Scientist: The target is bacterial acyl carrier protein, which carries growing acyl chains during fatty acid synthesis. The site is a largely helical, acidic surface with a few exposed hydrophobic side chains, and the design is an 84-residue minibinder.

The target sequence is: MTDQDIRQAISEELERIAPDIDFGAVDPTSDLREELDIDSMDFLNFITALHQRLGIDIPELDYPKLTTLDGAAAYVAKTLGESAA

The starting binder is: SPYIPTRRDIREYRELLRELEEFHEEIVRELERRGAPEDKFIWLDWQTPALAEDIERRVRRGMIPKAKETFRRFKRYMRALARR

Modelled complex:
Amino acid sequence: MTDQDIRQAISEELERIAPDIDFGAVDPTSDLREELDIDSMDFLNFITALHQRLGIDIPELDYPKLTTLDGAAAYVAKTLGESAA
Amino acid sequence: SPYIPTRRDIREYRELLRELEEFHEEIVRELERRGAPEDKFIWLDWQTPALAEDIERRVRRGMIPKAKETFRRFKRYMRALARR
Repeated sequence: MTDQDIRQAISEELERIAPDIDFGAVDPTSDLREELDIDSMDFLNFITALHQRLGIDIPELDYPKLTTLDGAAAYVAKTLGESAA
Repeated sequence: SPYIPTRRDIREYRELLRELEEFHEEIVRELERRGAPEDKFIWLDWQTPALAEDIERRVRRGMIPKAKETFRRFKRYMRALARR
């Protein structure tokens, strides 16, 4: 998957949780919970959705790495790269 | 205009944090009883402060019922996790 494909997948799963998102206004380095007004339980649902959609294993200790758009995209890209190796 | 928390809001906030601390200890005891692996304890130590932050944000915005709803969801999730 390209970086654009990865970011699109992340955005789509976030829209399921927070359907009123204006992604043009979201700072990709800011905490998604604050930017999207979602709680930590919604964040867990997002992680679960990424796992199911992309077939990646996300260990619980890695969840903090996915709290921003850039962090989530980097994590997914790295994890998919490792699976292909 | 920004919301200013009332004395009742602050009292509710303190009570929710006390309940969260008690709940954290409940889950620790359940994990110990079941012989859970260390990564479950580490994850719990990460999640409890995250929930405390959720509660604080909601209280500062006058959204106590939302904070309570989030805490109920957290408790249900963590109890299920602890029993796996």

How do they fit together?

Colleague: Every structure and binding outcome here comes from computation, not experiment. The binder's second helix runs from target Leu61, Tyr63 and Pro64 past Ser40 to Arg33 and the loop residues Asp37 and Asp39. Its third helix covers target Met41 and Leu44. Each step is compared with the baseline, the best design so far.

Scientist: What happens on changing binder aspartate 54 to asparagine, in the second helix?

Colleague: It is predicted to bind worse. Asp54 rests against target Asp39 and Ser40, hydrogen bonding to the serine's side chain and backbone. The variant has no reliable pose, but I infer that a neutral amide accepts those bonds less well than a carboxylate.

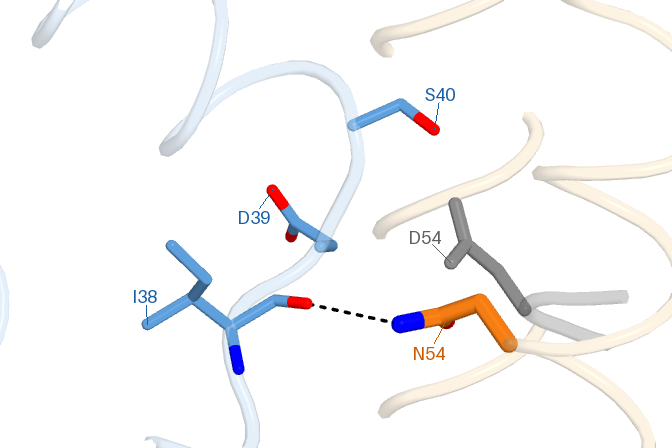
Binder aspartate 54 to asparagine near target Asp39 and Ser40, with the old side chain gray, the new one orange and target residues blue. Only one of the repeated predictions is pictured each time, with dashes for its possible hydrogen bonds; a bond that most other predictions lack is treated as absent in the text.

Scientist: And aspartate 54 to isoleucine?

Colleague: That underperforms in silico, and its placement is uncertain. Isoleucine's branched hydrocarbon side chain cannot hydrogen bond to target Ser40, which plausibly explains the loss. Asp54 stays.

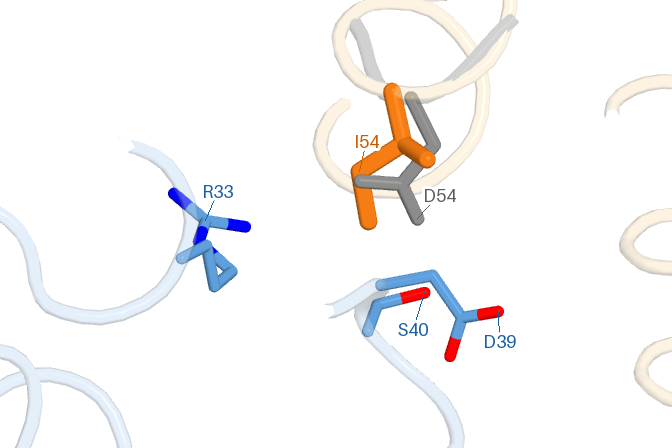
Aspartate 54 to isoleucine, laid onto the earlier design's pose, near target Arg33, Asp39 and Ser40.

Scientist: In the binder's third helix, what about threonine 70 to lysine?

Colleague: It comes out behind in the prediction. Thr70 touches target Asp39 and hydrogen bonds to it. Lysine might seem a natural partner for that acid, but no dependable pose emerges. Perhaps a long, flexible cation fits this spot poorly.

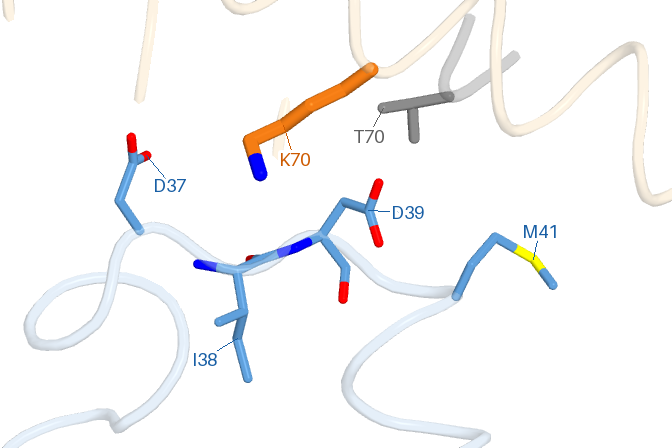
Threonine 70 to lysine, beside target Asp37, Asp39 and Met41.

Scientist: Suppose the second helix takes two substitutions, aspartate 39 to methionine and arginine 61 to tyrosine?

Colleague: Together they are predicted to be harmful. In the baseline, the binder's own Asp39 lies against target Leu61, and binder Arg61 forms a salt bridge with target Asp37. Tyrosine cannot supply that charge, but with paired substitutions and no trustworthy pose, I can't assign the blame.

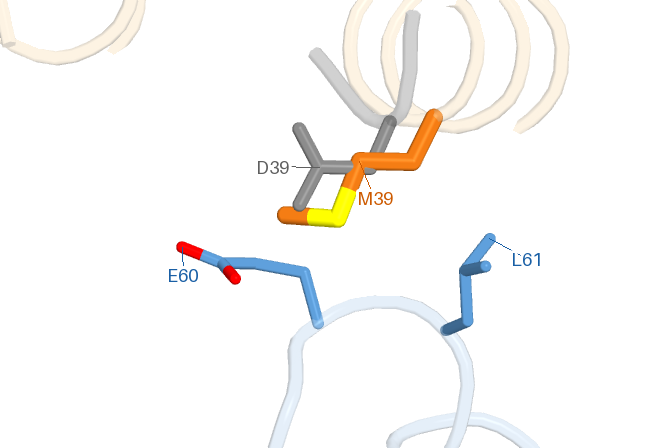
Binder aspartate 39 to methionine, near target Glu60 and Leu61.

Scientist: How does threonine 70 to tyrosine fare?

Colleague: It comes out about level in the prediction. Tyr70 trades the hydrogen bond to target Asp39 for bonds to the backbone of Ser40 and Met41, and lies against Asp39 and Met41. Elsewhere, binder Gln47 gains a hydrogen bond to target Ser40, while binder Trp43 loses contact with target Leu44 and Tyr63. Gains and losses may cancel, and Thr70 stays.

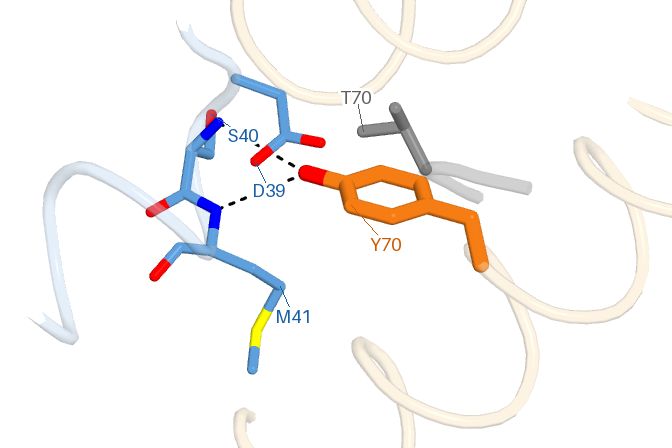
Threonine 70 to tyrosine, with target Asp39, Ser40 and Met41.

Scientist: What about glutamate 53 to aspartate, in the second helix?

Colleague: It is predicted to be harmless, with no advantage. Glu53 forms a salt bridge with target Arg33, whereas the shorter aspartate makes no lasting target contact. That suggests the bridge contributes little. The baseline is unchanged.

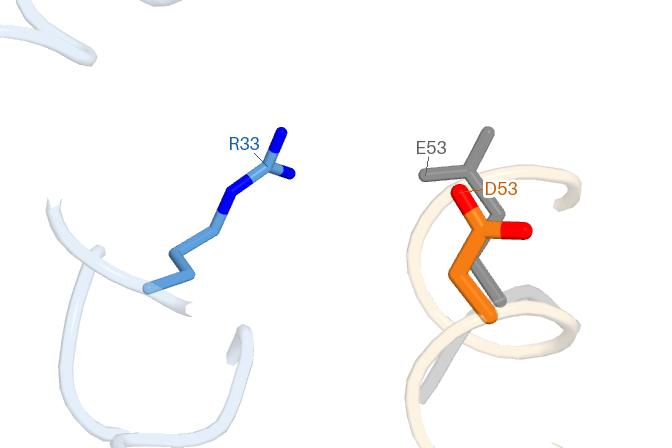
Glutamate 53 to aspartate, with target Arg33.

Scientist: And threonine 70 to arginine?

Colleague: The modelled interface deteriorates. The hydroxyl that bonded to target Asp39 is gone, and the binder cannot be placed with confidence. Since bulky tyrosine is tolerated while lysine and arginine are not, I suspect positive charge or flexibility more than size.

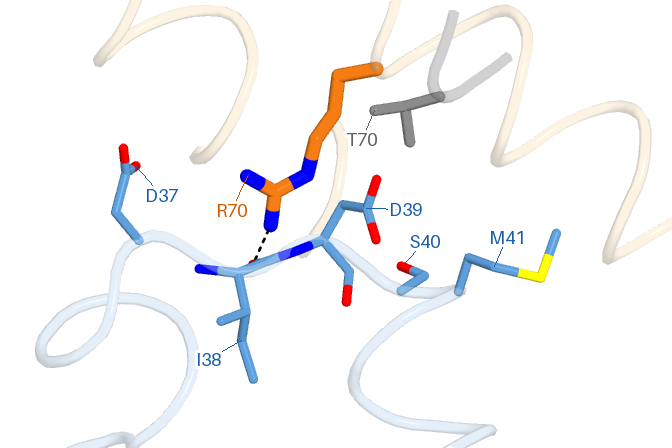
Threonine 70 to arginine, beside target residues Asp37 through Met41.

Scientist: What does tryptophan 43 to phenylalanine do, in the second helix?

Colleague: It outperforms the baseline in silico by a large margin and is carried forward. Trp43 contacts target Leu44, Glu60 and Tyr63, and Phe43 keeps Glu60 and Tyr63. Farther along, binder Arg58 gains a salt bridge with target Asp39, although binder Asp54 also comes close to that like charge. The smaller ring may let the helix settle better, but its own contacts don't explain so large a gain.

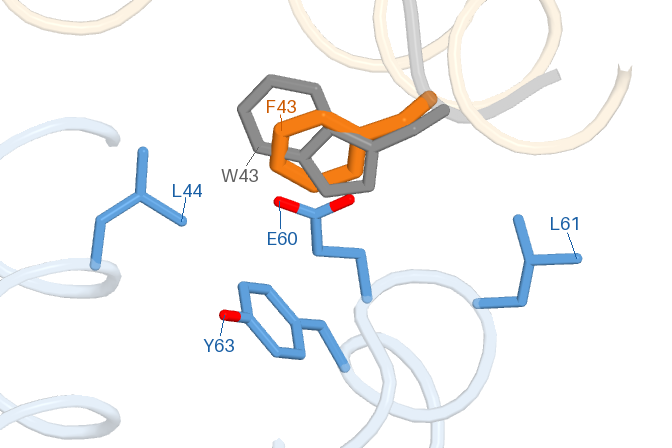
Tryptophan 43 to phenylalanine, among target Leu44, Glu60, Leu61 and Tyr63.

Scientist: On the same helix, what about alanine 50 to leucine?

Colleague: The modelled interface improves, and Leu50 joins Phe43 in the baseline. Alanine only grazes target Arg33 and Ser40, while leucine reaches far enough to rest against Arg33, whose long side chain offers some nonpolar surface. Binder Trp46 also gains target Tyr63 and loses Leu61, and binder Tyr77 gains a hydrogen bond to target Glu60.

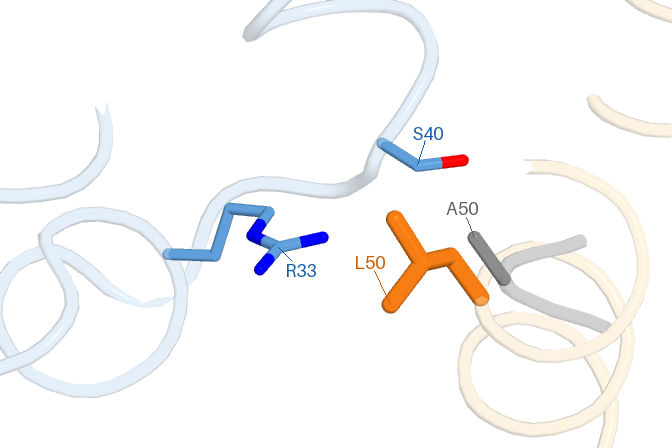
Alanine 50 to leucine, with target Arg33 and Ser40.

Scientist: And leucine 81 to phenylalanine, near the end of the third helix?

Colleague: Predicted binding is about the same, so Leu81 stays. Leucine scarcely reaches target Glu60, and phenylalanine lies against it. A nonpolar ring probably gains little from touching an acidic residue.

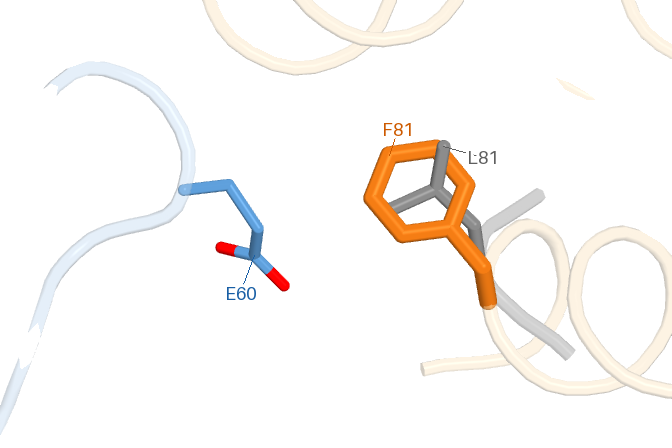
Leucine 81 to phenylalanine, beside target Glu60.

Scientist: What comes of leucine 50 to threonine?

Colleague: It is predicted to bind far worse, so Leu50 remains. Like alanine, threonine only brushes target Arg33 and Ser40. Binder Arg58 switches its salt bridge from target Asp39 to Asp37, and binder Thr70 loses contact with target Met41. Threonine's shorter reach and lower preference for helices could both contribute.

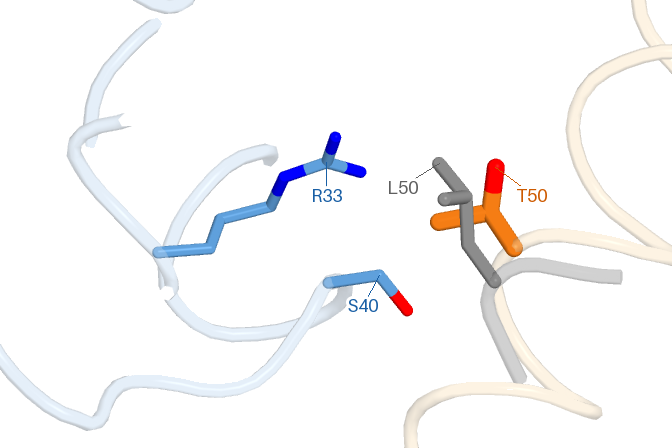
Leucine 50 to threonine, with target Arg33 and Ser40.

Scientist: How about aspartate 54 to serine on this baseline?

Colleague: It comes out far behind in the prediction, with no convincing pose. Serine removes the like-charge pairing with target Asp39, but also the carboxylate that bonds to target Ser40. Taken with asparagine and isoleucine, this suggests the position needs aspartate's combination of reach and charge.

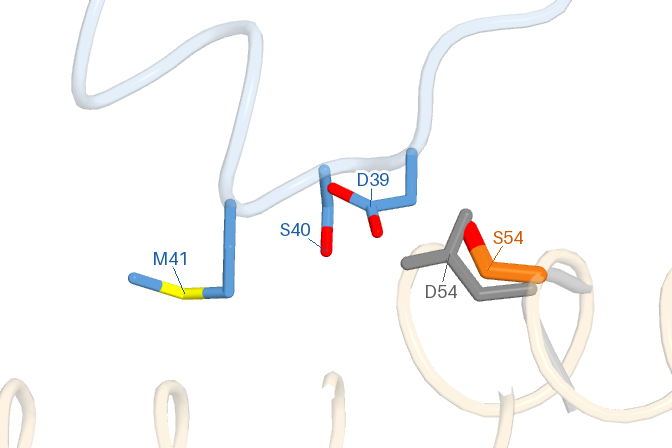
Aspartate 54 to serine, near target Asp39, Ser40 and Met41.

Scientist: What if a step combines arginine 57 to lysine and arginine 58 to tyrosine, both in the second helix?

Colleague: The pair comes out ahead in the prediction and enters the baseline. Arg57 only skims target Arg33, Asp37 and Ile38, whereas Lys57 forms a salt bridge with Asp37. Tyr58 replaces a salt bridge to target Asp39 with a hydrogen bond and packing. Some contacts go, including binder Leu50's with target Arg33. The pair may fit the acidic loop better, though neither substitution can be credited alone.

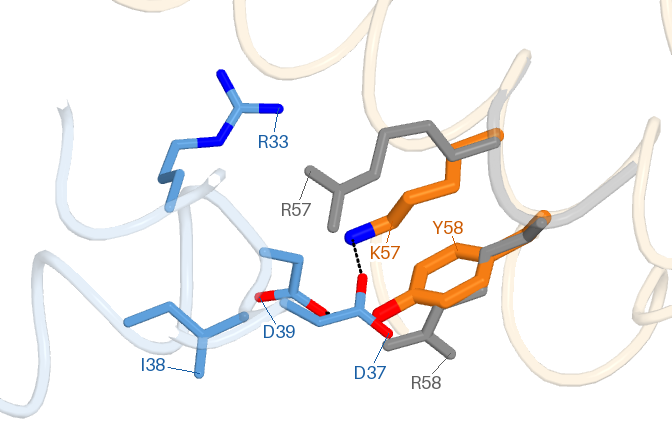
Arginine 57 to lysine and arginine 58 to tyrosine, with target Arg33, Asp37, Ile38 and Asp39.

Scientist: In the third helix, what about arginine 73 to glutamate?

Colleague: The modelled interface holds about steady. Arg73 forms salt bridges with target Asp39 and Asp42, touches Met41 and bonds to its backbone. Glu73 still touches Met41 and hydrogen bonds to target Asn45, while binder Gln47 loses its bond to target Ser40. Tolerance of a reversed charge suggests those bridges are dispensable. The baseline keeps Arg73.

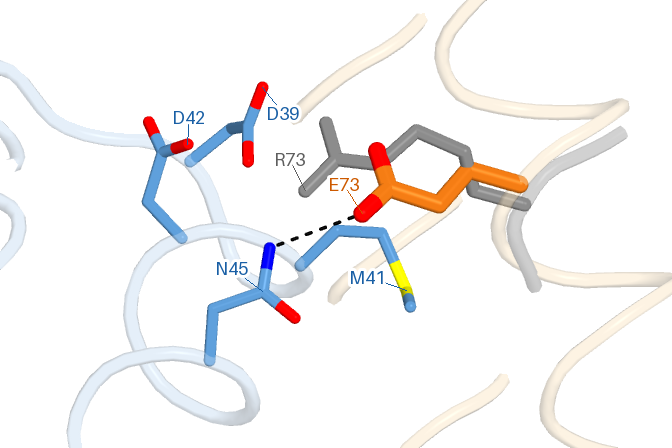
Arginine 73 to glutamate, among target Asp39, Met41, Asp42 and Asn45.

Scientist: And lysine 57 to alanine together with phenylalanine 74 to asparagine?

Colleague: That variant underperforms in silico and is set aside. Ala57 loses the salt bridge to target Asp37. On the third helix, Phe74 lies against target Met41, which the smaller, polar Asn74 hardly reaches. Binder Thr70 and Arg73 lose contacts with Met41 too. Either the missing charge or the reduced hydrophobic cover could be responsible.

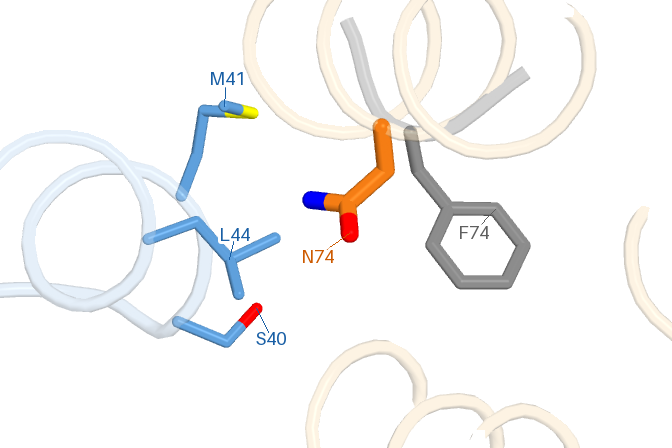
Phenylalanine 74 to asparagine, near target Ser40, Met41 and Leu44.

Scientist: What does arginine 73 to histidine do?

Colleague: It is predicted to bind about as well, and the baseline stands. His73 gives up the salt bridges and the backbone hydrogen bond but stays against target Met41. All three residues seen here share that packing, so it may matter more than charge.

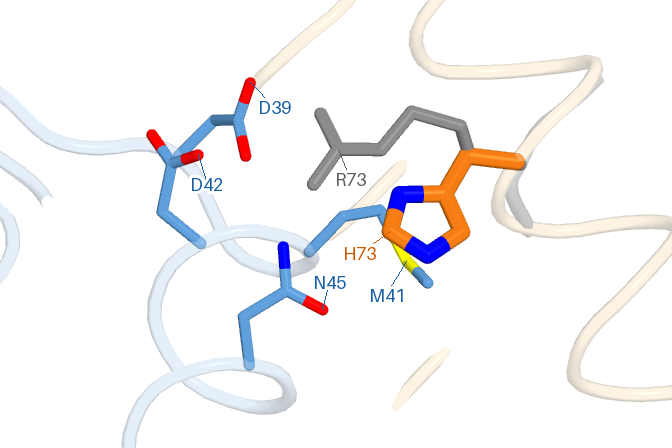
Arginine 73 to histidine, with target Asp39, Met41, Asp42 and Asn45.

Scientist: Which design is best overall?

Colleague: The one carrying tryptophan 43 to phenylalanine, alanine 50 to leucine, arginine 57 to lysine and arginine 58 to tyrosine. It is predicted to bind far better than the start, with a confidently modelled interface.

Its sequence is: SPYIPTRRDIREYRELLRELEEFHEEIVRELERRGAPEDKFIFLDWQTPLLAEDIEKYVRRGMIPKAKETFRRFKRYMRALARR

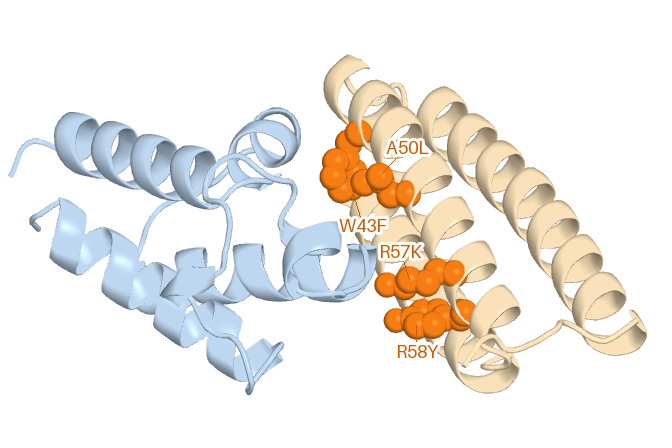
The whole final complex, with the target pale blue, the binder pale orange and side chains that differ from the start as orange spheres.

Scientist: So what does this target want from a binder?

Colleague: The predictions favor aspartate at binder position 54, hydrogen bonding to target Ser40. They prefer phenylalanine to tryptophan at 43, against target Leu44, Glu60 and Tyr63, with binder Trp46 alongside on target Tyr63 and Pro64. At 50 they prefer leucine to alanine or threonine, although its contact with target Arg33 does not persist in the final design.

At the acidic loop, they favor binder Lys57 and Tyr58 as a pair, with Lys57 and Arg61 offering positive charge to target Asp37 and Tyr58 bonding to target Asp39. Binder Phe74 and Tyr77 give target Met41 aromatic cover. The evidence for Arg61 and Phe74 comes from paired substitutions, and that for Trp46 and Tyr77 from modelled contacts alone.

Binder positions 53, 73 and 81 tolerate the alternatives tried. The predictions argue against replacing Asp54, shortening Leu50, or putting lysine or arginine at 70, where threonine or tyrosine serves. Even on this acidic target, they favor positive charge only in particular places.